Our target is a DUF324 domain-containing protein from Algoriphagus sp.: MTLKYEIQFFDYWHLSSGLSAGAKLDSSVTKDSNNIPYIPAKTIKGLVREMAEEFGDIEFLHQCYFENASLDEKTHKEIRTNKLQNNLYDIIASTKIENGIAVDDSLREIEVVIPMTLYGEILDIQTQNDCDKLVQCLKMIKRMGLNRNRGLGRCEFKEIK

We start from this 63-residue minibinder: MEFSEQFIKILAYVAIKFRERGIDDEDAPHLIELLIEYFEERTGIPYDFSDLDTDELRRIARQ

The predicted pose of the binder on its target:
Amino acid sequence: MTLKYEIQFFDYWHLSSGLSAGAKLDSSVTKDSNNIPYIPAKTIKGLVREMAEEFGDIEFLHQCYFENASLDEKTHKEIRTNKLQNNLYDIIASTKIENGIAVDDSLREIEVVIPMTLYGEILDIQTQNDCDKLVQCLKMIKRMGLNRNRGLGRCEFKEIK
Amino acid sequence: MEFSEQFIKILAYVAIKFRERGIDDEDAPHLIELLIEYFEERTGIPYDFSDLDTDELRRIARQ
């Protein structure tokens, strides 16, 4: 069976690509081949696994196939056609915070994405009980990305029927 | 052309960003033209950027 869901971001959000863009940018956002942001399936599965570990049961995840979460196809095409990709991103300055105090000489630049809603699917769900566990795990995810910056990455997952 | 609801929200959000930073961004004219086109189709009257109410843009971006 298949579980369809949406992720609504309420703030700027950031999911690292693992690549740096020069000396000042510590992290860039993961982008598809059209320079449009998406969330890799491995990131979503990792977050779901963290939530499922609180239940003490992660075995149901082994059979599930997670897809990337992306903009809906119509919006994705509208952005490409109108060449708006550069307008989806911003660069923000961030200082490393340790124990609630800014660390001197730790200024960084982080690429972020404007608020938007992404869509994803989880395939090969074996039972309705597994699906119900997945829905509960998704609902527990309230923030993605830089956990140290409480002004970034607030989100809500909703099941789509 | 009917734009998706999410595309309109994205346009409104970007328009607010440009208004906060001024209007001299090279990409601003094209994005603003799309948003004006949307409002003109909806109301049947001509618009320009100064006619777009910032509070209405915020409501659209946050819906």

The site on the target has a hydrophobic middle, formed by Ile79, Leu84, Leu88 and Ile114. Polar Asp72, Thr75 and Glu78 lie toward one end, and Asn87 and Asp90 toward the other. The binder lays its opening loop and first helix along this surface, while its second helix meets target Asn82 and Leu84.

Nothing here is measured in a lab: both structures and outcomes are computed. In each round we make substitutions in the best design so far, which we call the reference, and compare the two.

## Round 1: Ser4 and Phe7

We begin with S4L and F7H. Binder Ser4 hydrogen-bonds to target Thr75 and Glu78, while binder Phe7 rests against target Glu78, Ile79, Asn82 and Leu84.

The result is a large predicted loss, and the binder cannot be placed reliably. Removing a bonding hydroxyl and making a hydrophobic ring polar could each be responsible.

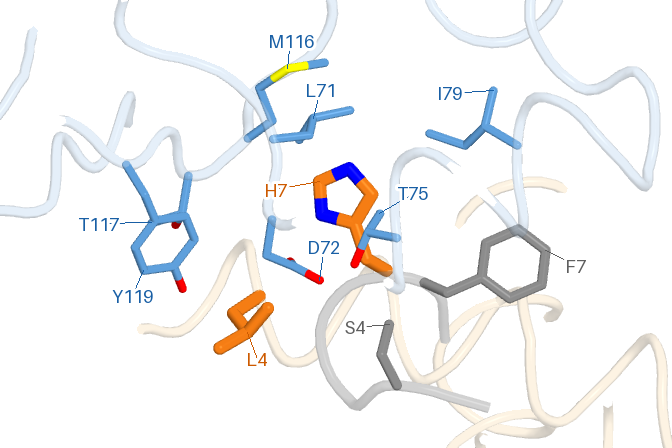
F7H and S4L, with old side chains gray, new ones orange, and target residues including Thr75 and Ile79 blue. In every panel, a dashed line is a polar contact in that particular model; a bond that most other predictions lack is treated as absent in the text.

## Round 2: Val14 and Leu31

Next come V14S and L31W. The valine, on the first helix, touches target Asn87; the leucine, on the second, touches target Leu84.

Predicted binding is about the same, so the reference stays. The serine hydrogen-bonds to Asn87 and the tryptophan reaches both target residues, so added contacts need not bring a gain.

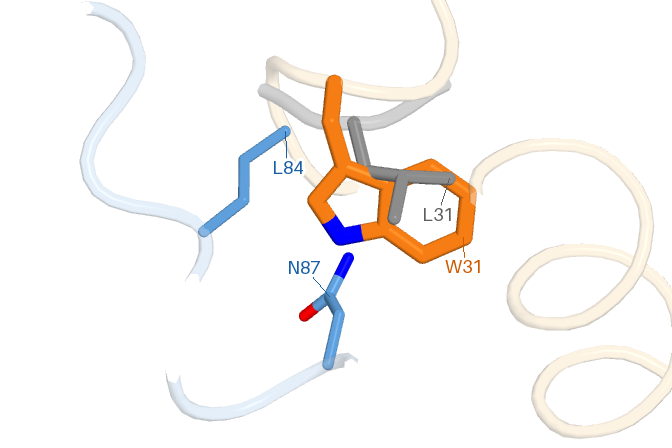
L31W beside target Leu84 and Asn87.

## Round 3: Phe7 and Leu34

Now we try F7L and L34F. Binder Phe7 spans the target from Glu78 to Leu84, and binder Leu34 leans on target Asn82.

The calculation disfavors this pair. Although the new phenylalanine reaches Leu84, the new leucine keeps only Glu78. Losing the ring's hydrophobic contacts at position 7 is the likelier cost.

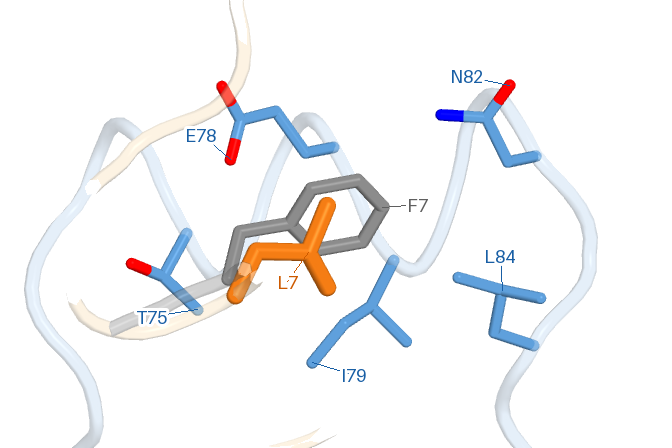
F7L with target Glu78, Ile79, Asn82 and Leu84.

## Round 4: Leu31

L31A, on its own, trims the second-helix leucine that touches target Leu84.

This is predicted to boost binding, and it becomes the reference. The alanine still touches Leu84, while binder Lys17 trades its salt bridge to target Asp90 for a hydrogen bond to the backbone of target Tyr89. The binder may settle differently, but the contacts give no clear explanation.

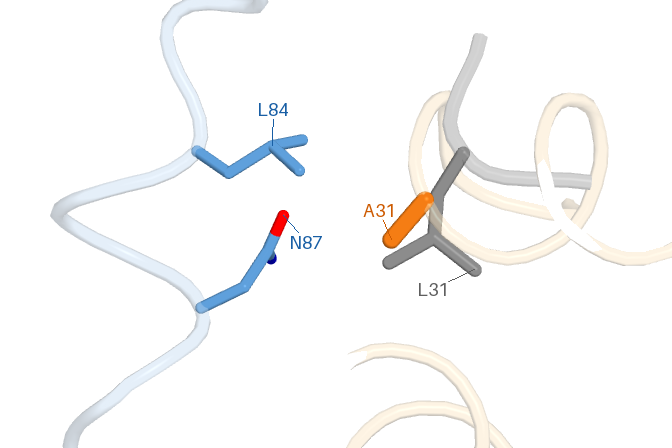
L31A beside target Leu84 and Asn87.

## Round 5: Lys17 and His30

Carrying L31A forward, we add K17R and H30Y. The lysine bonds to the target backbone at Asn87 and Tyr89 and touches Asp90; the histidine lies against target Asn82.

The prediction hardly moves, and we keep neither. Arginine retains the backbone bonds but leaves Asp90, while tyrosine adds a hydrogen bond to Asn82. These changes may offset each other.

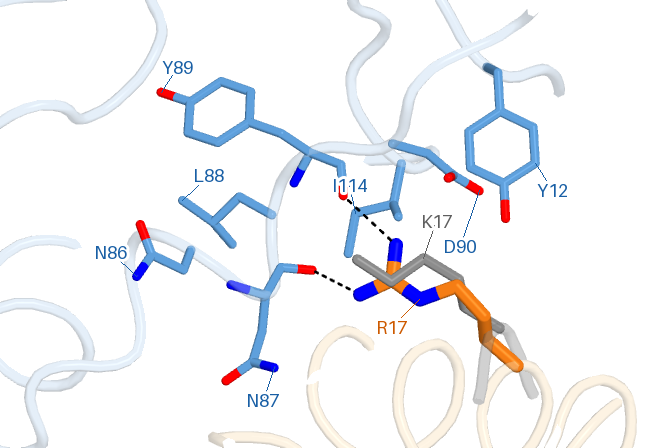
K17R with target Asn87, Tyr89 and Asp90.

## Round 6: Leu11 and Arg21

L11V and R21K both fall on the first helix. The leucine grazes target Leu84, and the arginine lies against target Asp90 in a salt bridge.

Predicted binding is weaker. Valine still grazes Leu84, and lysine keeps the salt bridge without the packing. That packing may matter, or valine may suit the helix less well.

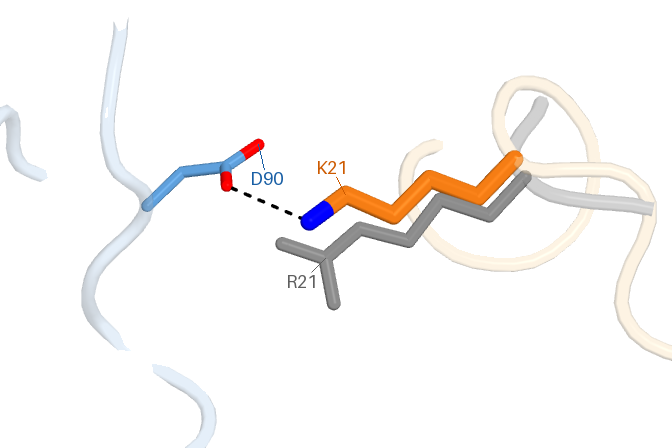
R21K beside target Asp90.

## Round 7: Leu11 and Tyr13

Consider L11K with Y13A. The leucine only brushes target Leu84, whereas the tyrosine covers target Ile114 and Pro115.

The pair is strongly disfavored, leaving no dependable model of the complex. Alanine probably uncovers that hydrophobic patch, and lysine may disturb the binder's own packing; we cannot separate the two.

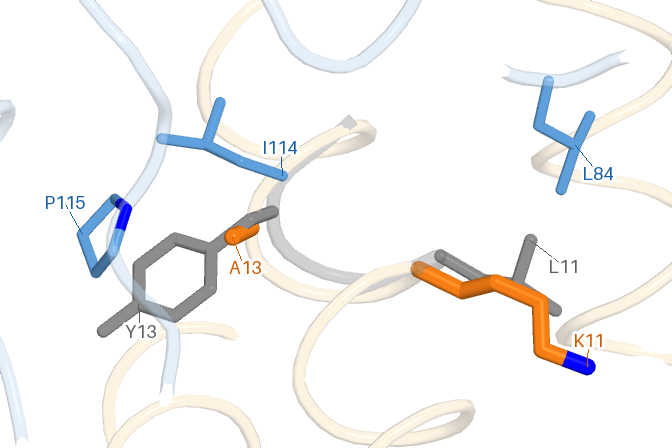
Y13A and L11K with target Leu84, Ile114 and Pro115.

## Round 8: Gln6

Q6N shortens a first-helix glutamine that touches target Leu71, Thr75 and Thr117, and hydrogen-bonds to target Asp72 and the Thr117 backbone.

The calculation is essentially indifferent, so glutamine stays. Asparagine packs less widely but preserves those hydrogen bonds, suggesting that the amide matters more than the length.

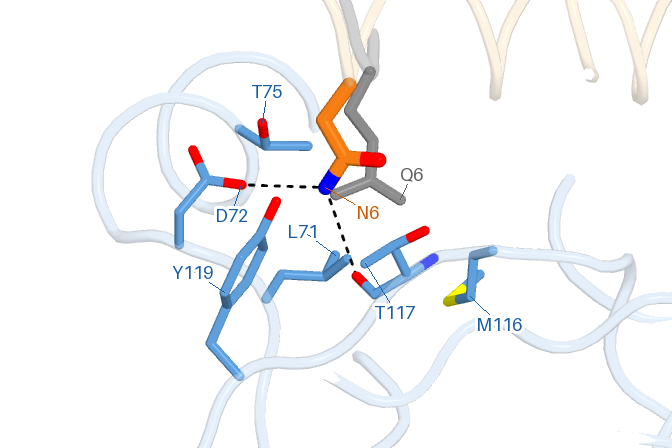
Q6N with target Asp72, Thr75 and Thr117.

## Round 9: Val14 and Arg21

Here we combine V14A and R21H. The valine contacts target Asn87, and the arginine pairs with target Asp90.

Predicted binding is far weaker, with no trustworthy placement. Histidine, shorter and mostly uncharged, is unlikely to sustain the salt bridge, and alanine offers Asn87 less surface. Either could contribute.

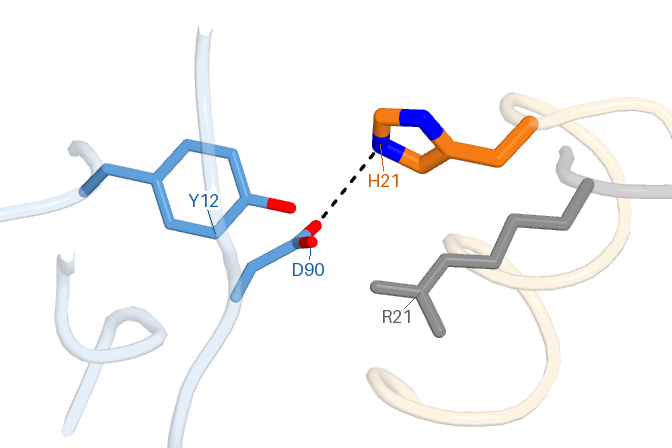
R21H with target Tyr12 and Asp90.

## Round 10: Phe7 and Arg21

F7G replaces the ring lying against target Ile79 and Leu84, and R21E reverses the charge facing target Asp90.

We get a large predicted loss. Glycine merely skims target Thr75 and Glu78, and glutamate puts a negative charge near the negative Asp90. Lost packing and repulsion probably both play a part.

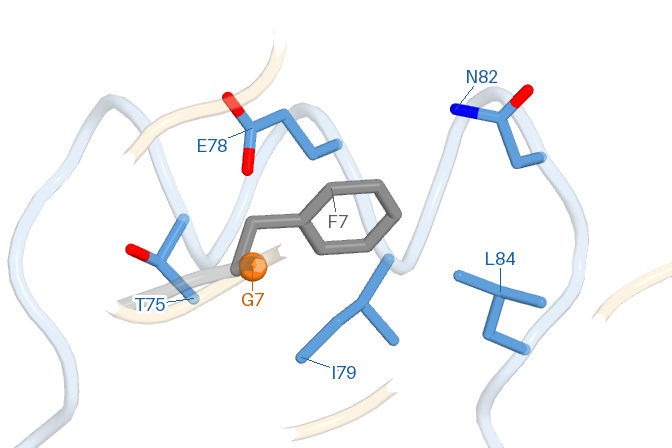
F7G with target Thr75, Glu78, Ile79 and Leu84.

## Round 11: Glu2 and Leu34

We turn to E2K and L34V. The glutamate, in the opening loop, lightly touches target Lys74 and Glu78; the leucine rests on target Asn82.

Together they are predicted to diminish binding. The new lysine stays peripheral, but valine scarcely reaches Asn82, and binder His30 loses its contact there too. A looser second helix is a plausible cause.

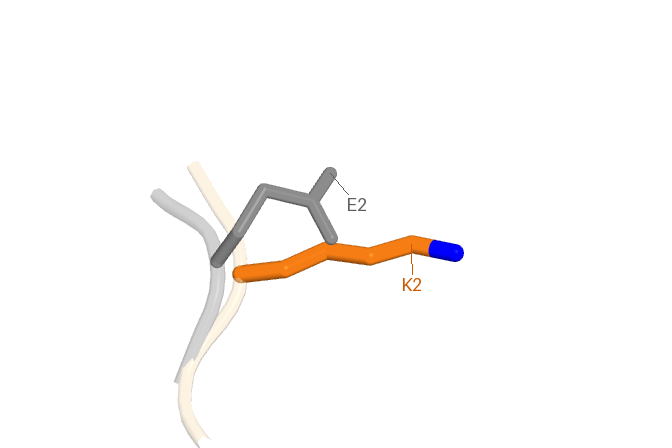
E2K, with no target residue close enough to draw.

## Round 12: Phe3 and Ile10

Next are F3I and I10P. The loop phenylalanine just brushes target Glu78, while the first-helix isoleucine sits against target Ile114.

The calculation strongly disfavors them and finds no convincing arrangement. Proline lacks the backbone hydrogen a helix needs, making it the likelier cause, though it is not tested alone.

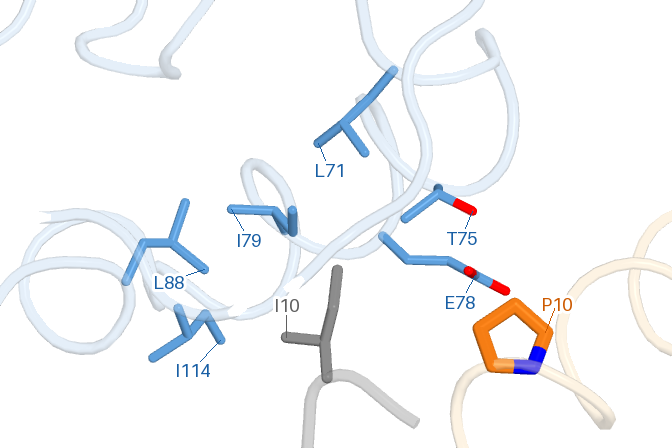
I10P laid onto the reference's pose, with target Ile79, Leu88 and Ile114.

## Round 13: Gln6 again

Q6L puts a similarly sized hydrocarbon in place of the amide that bonds to target Asp72 and the target backbone at Thr117.

The predicted loss is large, and the binder's position becomes uncertain. Since asparagine is tolerated and leucine is not, we can infer that this position needs hydrogen bonding.

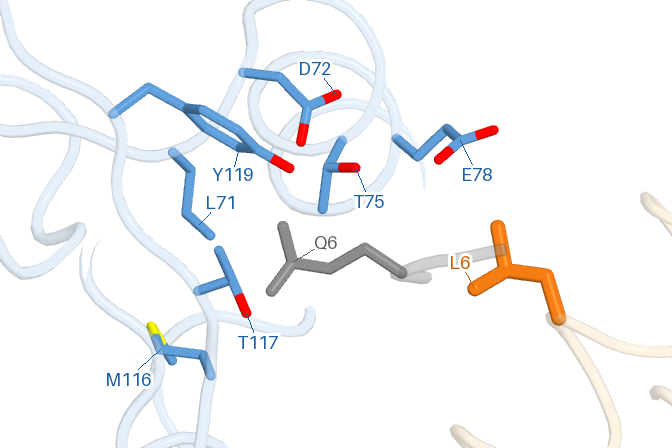
Q6L laid onto the reference's pose, with target Asp72, Thr75 and Thr117.

## Round 14: Tyr13 and Val14

Y13F and V14R change neighbors on the first helix. The tyrosine lies over target Ile114 and Pro115, and the valine meets target Asn87.

This is a predicted gain, and both enter the reference. Phenylalanine keeps the ring contacts and adds target Tyr12. Arginine forms a salt bridge with target Asp90 and takes over from binder Lys17 in bonding to the target backbone at Asn87 and Tyr89. Its long, positive side chain seems well suited to these oxygens, although either substitution could carry the gain.

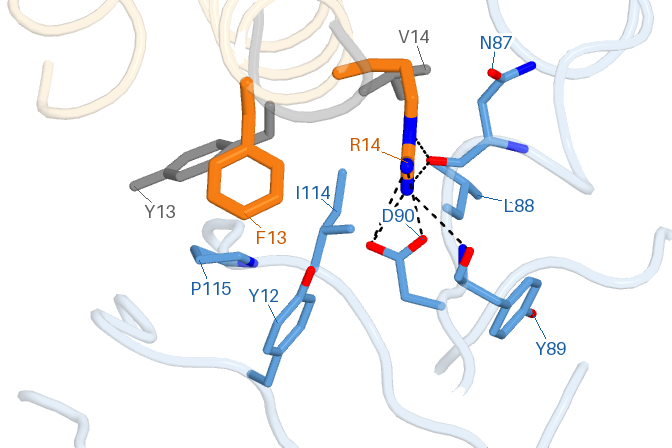
V14R and Y13F with target Tyr12, Asn87, Tyr89, Asp90 and Ile114.

## Round 15: Gln6 and Ile10

On this reference we try Q6N with I10M. The glutamine bonds to the backbone of target Thr117, and the isoleucine now nestles among target Ile79, Leu88 and Ile114.

Predicted binding weakens. Asparagine keeps that bond and adds one to target Asp72, while methionine gives up Ile79 and Leu88 for target Met116. As Q6N was neutral on the earlier reference, suspicion falls on methionine's fit.

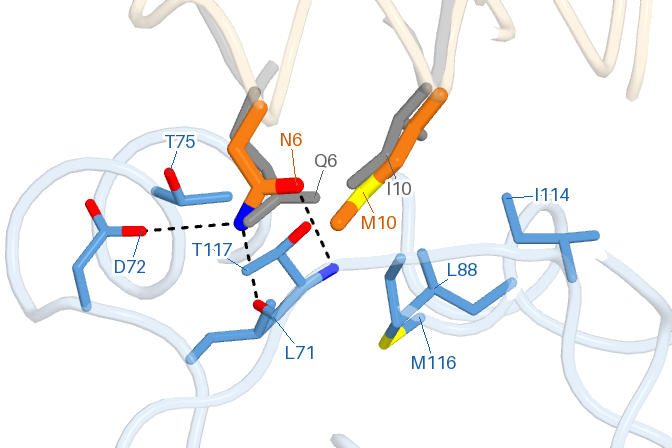
Q6N and I10M with target Asp72, Leu88, Ile114 and Met116.

## Round 16: Gln6 and Phe18

Now Q6N is paired with F18Y. The glutamine contacts target Leu71, Thr75 and Thr117; the first-helix phenylalanine only grazes target Asn87.

The outcome is a predicted loss, even though asparagine hydrogen-bonds to target Asp72 and tyrosine to Asn87. The contacts do not explain this result.

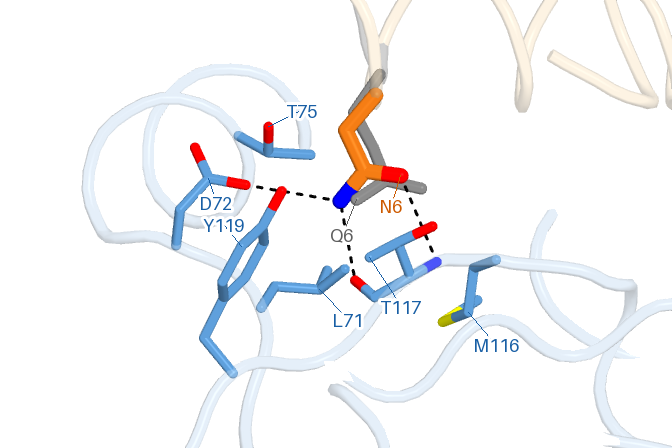
Q6N with target Leu71, Asp72, Thr75 and Thr117.

## The resulting design

The best design carries Y13F, V14R and L31A, and its predicted binding is far stronger than at the start: MEFSEQFIKILAFRAIKFRERGIDDEDAPHAIELLIEYFEERTGIPYDFSDLDTDELRRIARQ

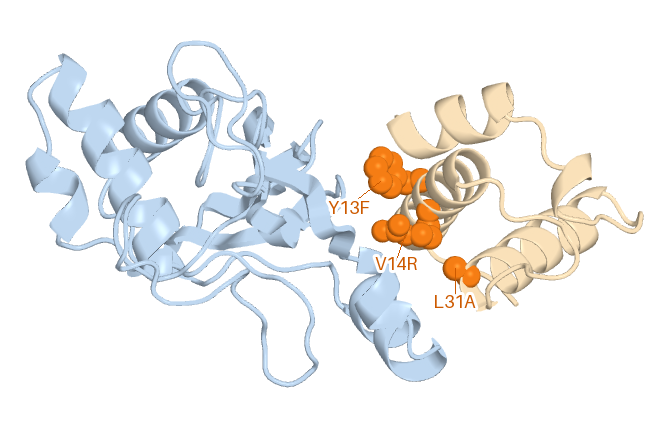
The whole final complex, with the target pale blue, the binder pale orange, and side chains that differ from the start as orange spheres.

So what does this target want? The predictions favor a helix that matches the site's polar ends and hydrophobic middle. At one end, that means an amide at binder position 6 for the backbone of target Thr117, with binder Ser4 bonding to target Thr75 and Glu78. In the middle, they favor phenylalanine at 7 and isoleucine at 10, followed by an aromatic ring at 13 over target Ile114 and Pro115.

At the other end, they favor a long, positive side chain reaching target Asp90 and the nearby backbone. Binder Lys17 and Arg21 serve there early on, and Arg14 does in the final design. On the second helix, alanine is preferred to leucine at 31, while binder His30 and Leu34 cover target Asn82.

The clearest thing to avoid is a hydrophobic residue such as leucine at 6. With less certainty, because the substitutions come in pairs, the predictions also disfavor shrinking the side chains at 7 or 13, putting proline in the first helix, and facing target Asp90 with a negative charge.